# Editing a nanobody against the ribosomal silencing factor RsfS

A glutamate on a strand of the bacterial ribosomal silencing factor RsfS sits in the middle of this binding site, within reach of all three loops of a nanobody. Beside it lie exposed backbone groups and a hydrophobic patch. Every structure and binding effect described here is a computed prediction rather than a measurement.

The target sequence is: MTTEQKRQMILNAAEDAKAERINALDLHGKTLIADYFIVCSGNSDVHIRSIADKIQDALRDQGERALRVEGYREATWVLLDYGDVVVHIMREEARQHYGLEAFWQNAPLIESLREHTSDEPRKRAGSETGRD

The starting nanobody, of 123 residues, is: EVQLVESGGGVVQPGRSLRLSCAASGFTLRGYSMHWVRQAPGKGLEWIGNIWYIGFTNYNPSLKSLVTISRDDSTNTLYLQMNSLRAEDTAIYYCARQRDYDDYPLEDLFDYWGKGTLVTVSS

In silico complex, binder last:
């Protein structure tokens, strides 16, 4: 799947799962972690897990598996890492507390990342050395 | 070979602070979610907190105001800062590397553990 296809399928699945305040953040030139963050909210641990499950099911049907899943059991903040797209499913209070969107929306472009983020294929931050 | 080596333990007086280190080799810390876990004598494992590979930290609510987890990517070292130590903080402290998915119980969550460092809080 292309990065844009991943982003759109994730947005659609989140909407189908009734996620609240769905926002896509463009990270090009700001970090090597991902091209996009998708941030949304659930109103309970059951709802947050349901959003996470819906997204994972939709992408698995296309042969895409999350490289990492963080926070699923507690379901206050669940992270799904699809490499070039990272999904954050949060309780609203956690979302406000951590300020993830404001931090990355206001992050400056990083000079050393300009060439890396232009038209070239991109590696995820955790995909290089030290991993099985 | 993946190795985690904790250090900085020892005997410390109540009310003092202590910083533990975990030197990692065989992998890059930044690529993994890392945890601190402790085990007091005769008790089960107690989760202290973690730092996600993207840099965010989470803490056991009962310890949240007393501990801080950080890492130094340039030295490939994980840290645990502990403040206002009490006798109940006496334990073996471990650093541990999380598997890619965190939907396991605590005892199965990690693929590598350090050997631990003993902290004894005693007057």
């Amino acid at each position: 799947m292309t990065t844009e296809q991943k982003r759109q399928m994730i947005l659609n699945a989140a909407e189908d799962a009734k996620a609240e305040r769905i926002n896509a953040l463009d990270l090009h030139g700001k970090t090597l972690i991902a091209d996009y963050f998708i941030v949304c909210s659930g109103n309970s641990d059951v709802h947050i897990r349901s959003i996470a499950d819906k997204i994972q099911d939709a992408l698995r049907d296309q042969g895409e598996r999350a490289l990492r899943v963080e926070g699923y059991r507690e379901a206050t903040w669940v992270l799904l890492d699809y490499g070039d797209v990272v999904v954050h499913i949060m309780r609203e209070e956690a979302r406000q507390h951590y300020g993830l969107e404001a931090f990355w929306q206001n992050a400056p472009l990083i000079e050393s990342l300009r060439e890396h983020t232009s038209d070239e294929p991109r590696k995820r931050a955790g995909s290089e050395t030290g991993r099985d | 070979e993946v190795q985690l080596v904790e250090s900085g333990g020892g005997v410390v007086q109540p009310g003092r602070s202590l910083r533990l280190s975990c030197a990692a080799s065989g992998f890059t810390l930044r690529g993994y979610s890392m945890h601190w876990v402790r085990q007091a004598p005769g008790k089960g494992l107690e989760w202290i907190g973690n730092i996600w590979y993207i840099g965010f930290t989470n803490y056991n609510p009962s310890l949240k105001s007393l501990v801080t987890i950080s890492r130094d990517d340039s030295t490939n070292t994980l840290y645990l800062q502990m403040n206002s130590l009490r006798a109940e903080d006496t334990a073996i402290y471990y650093c541990a590397r999380q598997r890619d998915y965190d939907d396991y119980p605590l005892e199965d969550l990690f693929d590598y553990w350090g050997k631990g460092t003993l902290v004894t809080v005693s007057s």

Numbering runs sequentially along each chain and follows no antibody scheme. The glutamate is target E70, which hydrogen-bonds to binder S33 in CDR1 and Q98 in CDR3. CDR2 covers target W77, L79 and L100, while the CDR3 backbone pairs with that of target V69. Each mutant is made from, and compared with, the working design, meaning the best design so far.

## Mutant 1: N58R

Consider N58R, which replaces a CDR2 asparagine that only grazes target Y98. Relative to the working design, predicted affinity is lowered. The mutant has no reliable pose, so contacts cannot explain the loss, and the edit is set aside.

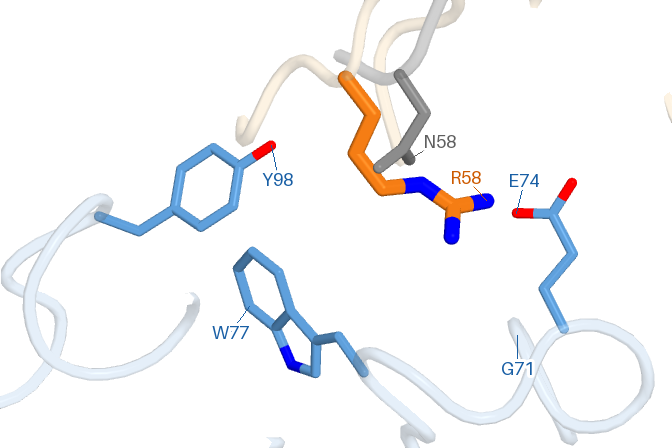
N58R, with the old side chain gray, the new one orange, and target G71, E74, W77 and Y98 blue. The close-ups each come from a single predicted structure, whose polar contacts are dashed; only those that persist from model to model count as bonds in the text.

## Mutant 2: T28H

T28H changes a CDR1 threonine that has no steady contact with the target. Put simply, the binder is predicted to stick about as tightly as before. The histidine brushes target R131, while binder I54 loses its packing against target I33. Position 28 seems peripheral, and the threonine stays.

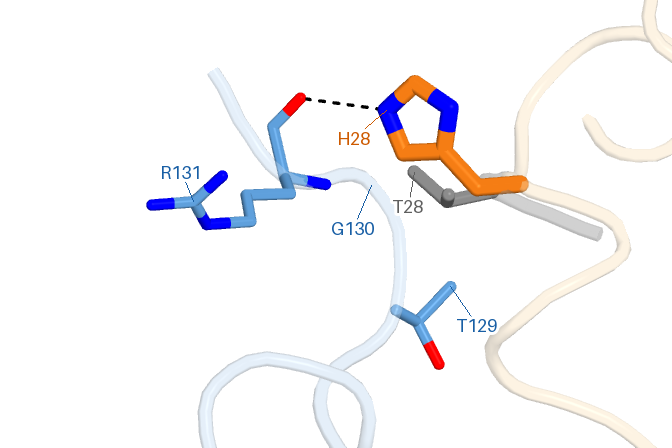
T28H with target T129, G130 and R131.

## Mutant 3: D102L

D102L replaces a CDR3 aspartate that pairs backbone to backbone with target V69 and hydrogen-bonds to the backbone of target G71 and Y72. It also rests against target E70, despite their like charges. Predicted affinity decreases sharply, and no dependable pose emerges. Leucine removes the repulsion but has no side-chain oxygen to accept hydrogen bonds, which probably matter more.

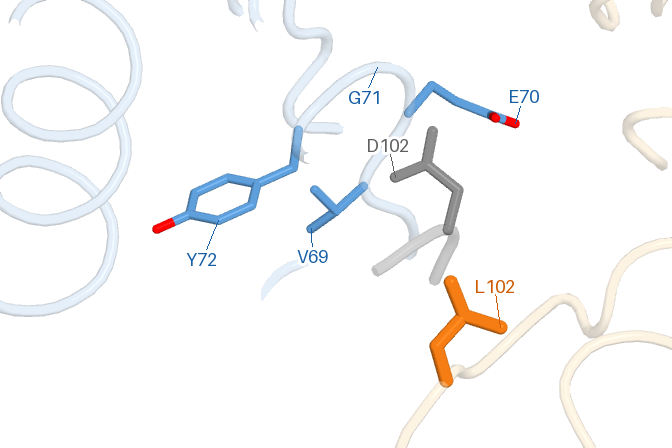
D102L overlaid on the earlier pose, with target V69, E70, G71 and Y72.

## Mutant 4: S33K

Consider S33K, at the CDR1 serine that hydrogen-bonds to target E70. Predicted affinity is greatly lowered, and the binder cannot be placed with confidence. Lysine complements glutamate in charge, but it is probably too long for the space that serine occupies.

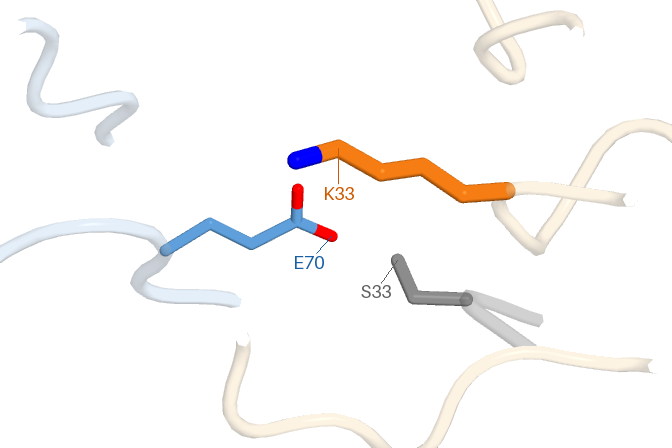
S33K beside target E70.

## Mutant 5: Y32E and D102N

Y32E alters a CDR1 tyrosine with no steady contact, and D102N neutralizes the aspartate bonded to the backbone of target G71 and Y72. The pair is predicted to make the binder stick less tightly, and its pose is uncertain. The loss is milder than with D102L, perhaps because asparagine keeps aspartate's shape and some hydrogen bonding, but the two edits cannot be separated.

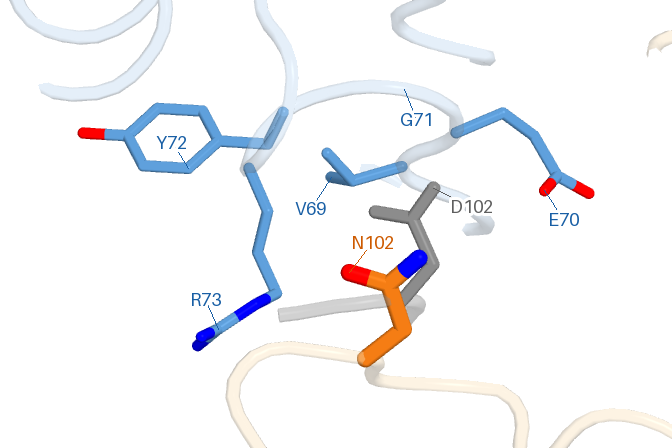
D102N overlaid on the earlier pose, with target V69 through R73.

## Mutant 6: Q98F

Q98F puts an aromatic ring in place of the CDR3 glutamine that hydrogen-bonds to target E70. Computed affinity falls far below that of the working design, with no trustworthy pose. Phenylalanine likely crowds the target carboxylate while offering it no polar partner.

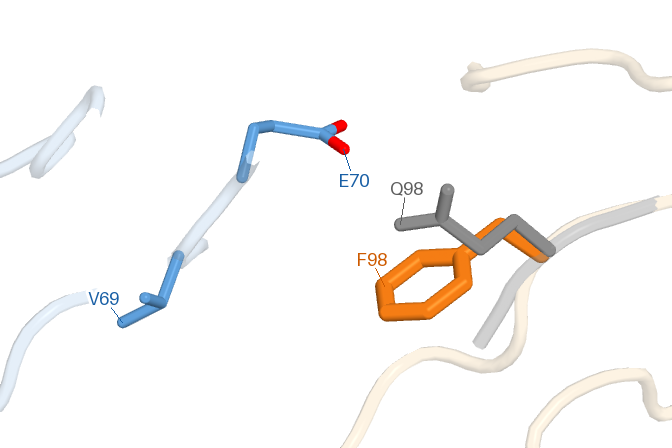
Q98F overlaid on the earlier pose, with target V69 and E70.

## Mutant 7: G31D and Y101D

Consider G31D with Y101D. In CDR1, the G31 backbone hydrogen-bonds to target R68. In CDR3, Y101 lies against target A66 and V69 and bonds to the A66 backbone. Predicted affinity is much lower, and the binding mode is unresolved. Losing the ring, losing glycine's flexibility or adding negative charge could each contribute.

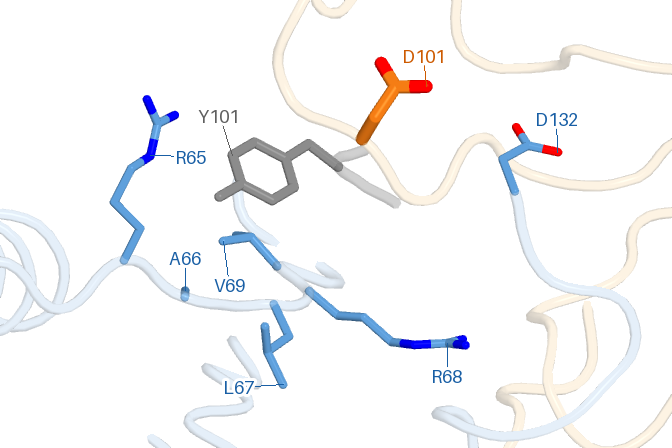
Y101D overlaid on the earlier pose, with target R65 through V69 and D132.

## Mutant 8: S33G

S33G removes the serine side chain that bonds to target E70. Put simply, the binder is predicted to stick far less tightly, and no clear pose is found. Together with S33K, this suggests that position 33 needs both small size and a hydrogen-bond donor.

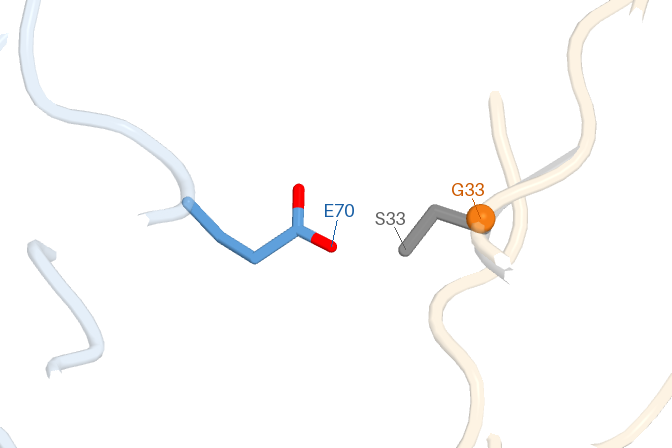
S33G overlaid on the earlier pose, beside target E70.

## Mutant 9: Q98E and D100R

Q98E changes the glutamine bonded to target E70, and D100R changes a CDR3 residue whose backbone pairs with target V69. Predicted affinity decreases steeply, leaving no reliable pose. A glutamate at binder position 98 would plausibly repel target E70, though the new arginine may also be unwelcome near target R68.

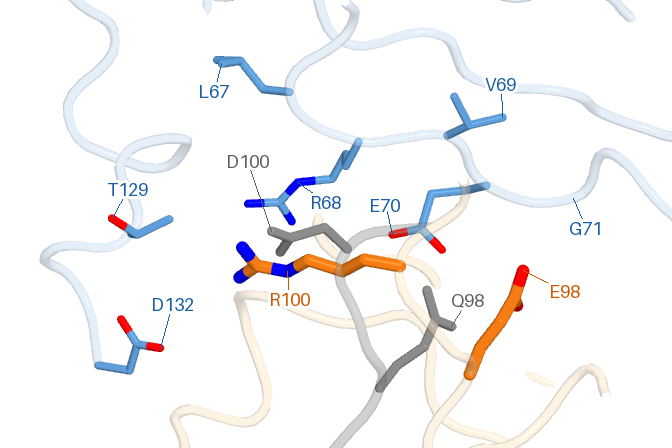
Q98E and D100R with target residues including R68, V69 and E70.

## Mutant 10: W52M and P105Q

Consider W52M with P105Q. In CDR2, W52 rests on target E70, W77 and L79, while P105 in CDR3 just reaches target R73. Relative to the working design, predicted affinity is raised, and both edits are carried forward.

The methionine keeps only the contact with target W77, the glutamine still skims target R73, and the pose shifts. Binder Y53 now packs against target E70, binder N58 hydrogen-bonds to target Y98, and binder Y101 reaches target L67. Target E70 loses its hydrogen bond from binder Q98, but also its close approach to the charge of binder D102. A slimmer residue at 52 may let the loops settle better, although neither edit is tested alone.

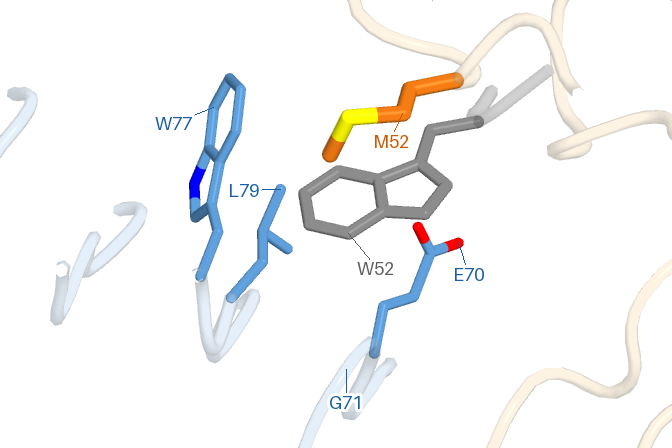
W52M with target E70, G71, W77 and L79.

## Mutant 11: Y101L

Y101L replaces the tyrosine that now lies along target A66, L67 and V69 and bonds to the backbone of the first two. The binder is expected to stick far less tightly, and its placement becomes uncertain. Hydrophobicity alone seems insufficient: tyrosine supplies a flat ring and a hydroxyl, both of which leucine and the earlier aspartate lack.

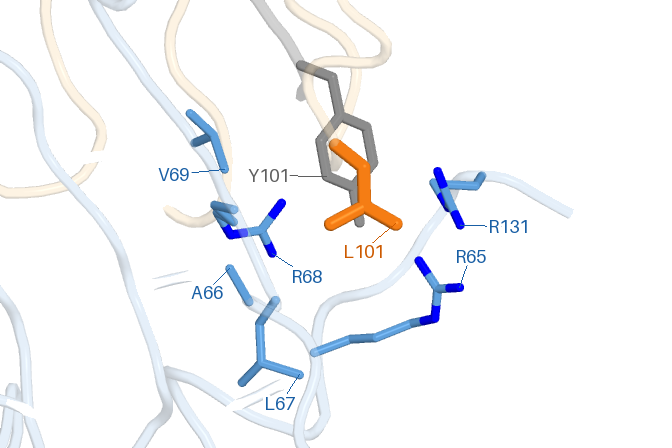
Y101L with target R65 through V69 and R131.

## Mutant 12: G31D and Q105D

G31D and Q105D place aspartates at the glycine bonded to target R68 and the glutamine at the edge of target R73. Modelled affinity drops greatly, with no convincing pose. Nearby arginines evidently do not guarantee useful salt bridges. Both mutants containing G31D fare badly, which casts suspicion on that edit without isolating it.

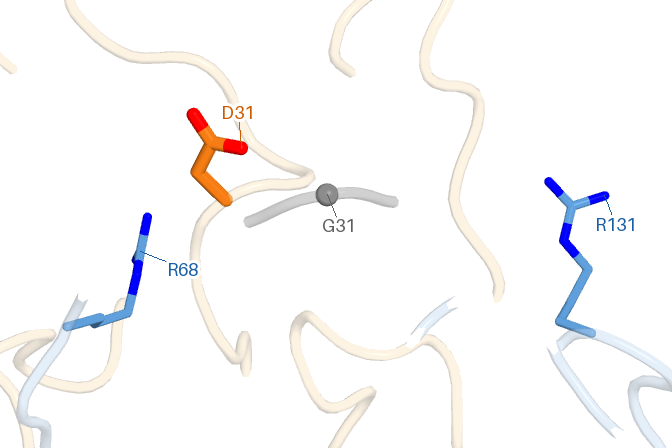
G31D with target R68 and R131.

## Mutant 13: D100F and D102K

Consider D100F with D102K. Both aspartates pair with the backbone of target V69. In the working design, D100 also forms a salt bridge with target R68, while D102 forms one with target R73 and bonds to the target backbone from G71 to R73. Predicted affinity is sharply lowered, and no pose is dependable. Neither replacement can keep its salt bridge, and the lysine probably repels target R73.

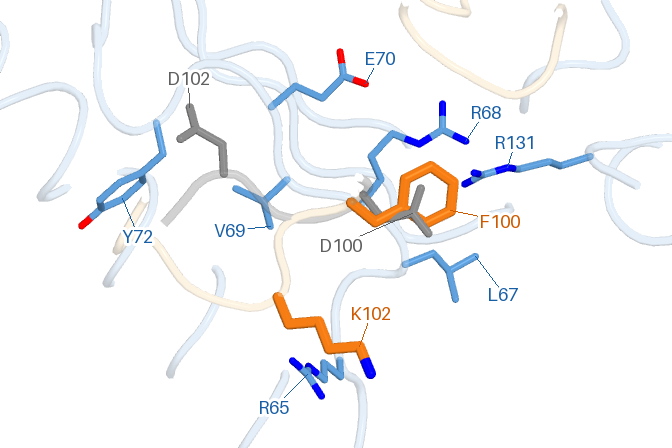
D100F and D102K overlaid on the earlier pose, with target residues including R68, V69, E70 and Y72.

## Mutant 14: Y53D and D102V

Y53D replaces a CDR2 tyrosine that packs against target R68, E70 and L79 and hydrogen-bonds to target D81. D102V removes the carboxylate that holds the target's G71 to R73 loop. Put simply, the binder is predicted to stick much less tightly, without a settled pose. Valine likely shares leucine's shortcoming at 102, and an aspartate at 53 would face target acids.

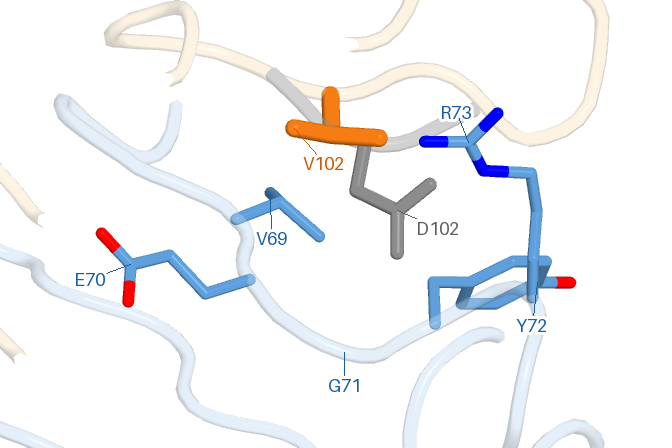
D102V overlaid on the earlier pose, with target V69 through R73.

## Mutant 15: Y53K and D100F

Y53K changes the same tyrosine beside target D81, and D100F removes the aspartate bridged to target R68. Predicted affinity decreases greatly, and the complex cannot be modelled with confidence. Lysine may suit the nearby acids yet fail to replace the ring's packing, though D100F could equally account for the loss.

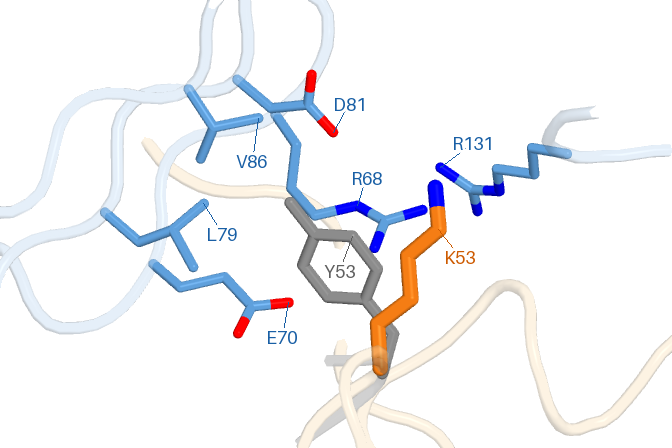
Y53K overlaid on the earlier pose, with target residues including R68, E70, L79 and D81.

## Mutant 16: Y32W

Consider Y32W, at the CDR1 tyrosine that has no steady target contact. Predicted affinity is raised, and the edit joins W52M and P105Q in the working design.

The tryptophan packs against target R131, probably because its larger ring offers a broad face to the arginine. The gain comes even though binder Y101 loses its hydrogen bond to target A66 and its packing against target A66 and L67.

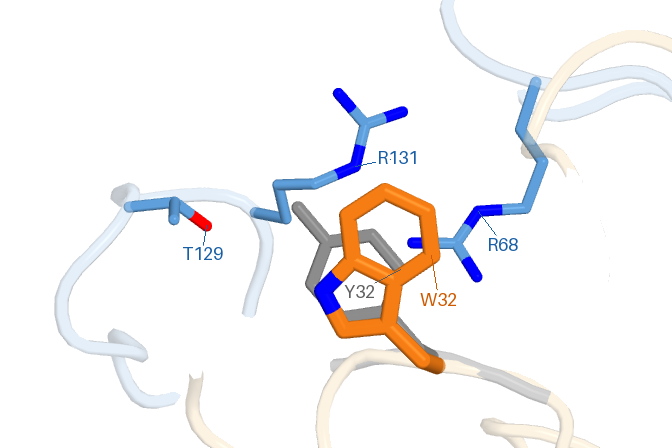
Y32W with target R68, T129 and R131.

## Mutant 17: N58R

N58R replaces an asparagine that now packs against target Y98 and hydrogen-bonds to it. Put simply, the binder is predicted to stick more tightly, and the edit is kept.

The arginine still lies against target Y98 and forms a salt bridge with target E74. Binder Y101 also regains its contacts with target A66 and L67. The same edit lowers predicted affinity in the starting design, so its value depends on the other edits present. The shift in pose that accompanies W52M and P105Q may bring target E74 within reach.

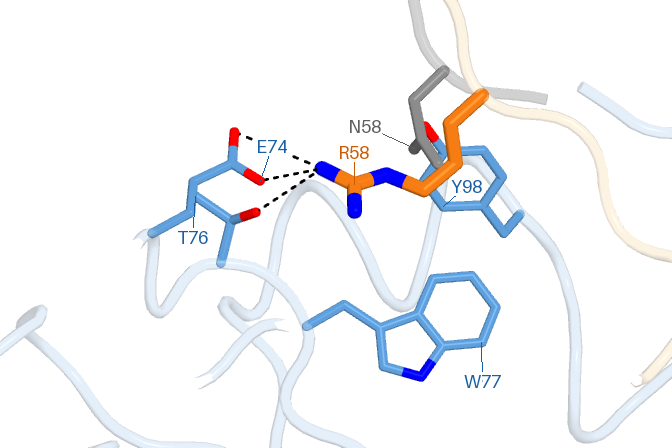
N58R with target E74, T76, W77 and Y98.

## The design with Y32W, W52M, N58R and P105Q

The best design overall is: EVQLVESGGGVVQPGRSLRLSCAASGFTLRGWSMHWVRQAPGKGLEWIGNIMYIGFTRYNPSLKSLVTISRDDSTNTLYLQMNSLRAEDTAIYYCARQRDYDDYQLEDLFDYWGKGTLVTVSS

It is predicted to bind far better than the starting nanobody, although its modelled interface is only moderately confident. Unedited residues contribute too. Binder F56 rests on target W77, Y98, L100 and F103, binder Y104 hydrogen-bonds to target R49, and the backbone of binder L106 bonds to target R73.

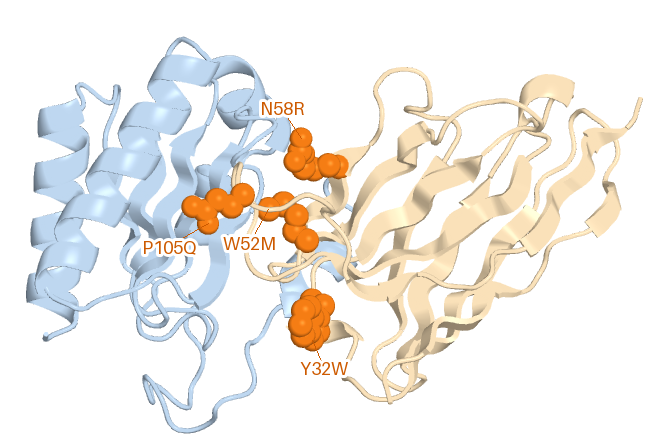
The final complex, with the target pale blue, the binder pale orange and the side chains that differ from the start as orange spheres.

## What RsfS wants from a binder

The predictions favor a CDR3 that pairs with the backbone of target V69, with tyrosine at binder position 101 to lie along the strand and aspartate at 102 to hold the following loop. Facing target E70, they favor a small hydroxyl at binder position 33 and a neutral polar side chain at 98. They also support keeping binder G31, Y53 and D100, though these are changed only in pairs of edits.

Over target W77 and L79, the favored CDR2 is hydrophobic, with methionine at 52, tested only together with P105Q. At the rim, the predictions favor tryptophan at binder position 32 against target R131 and, once the other edits are present, arginine at 58 against target E74.

They disfavor lysine or glycine at binder position 33, a bulky ring at 98, loss of the ring at 101 and a hydrophobic residue at 102. A charge placed near an opposite charge is not enough by itself: it seems to help only where the pose gives the side chain room and reach.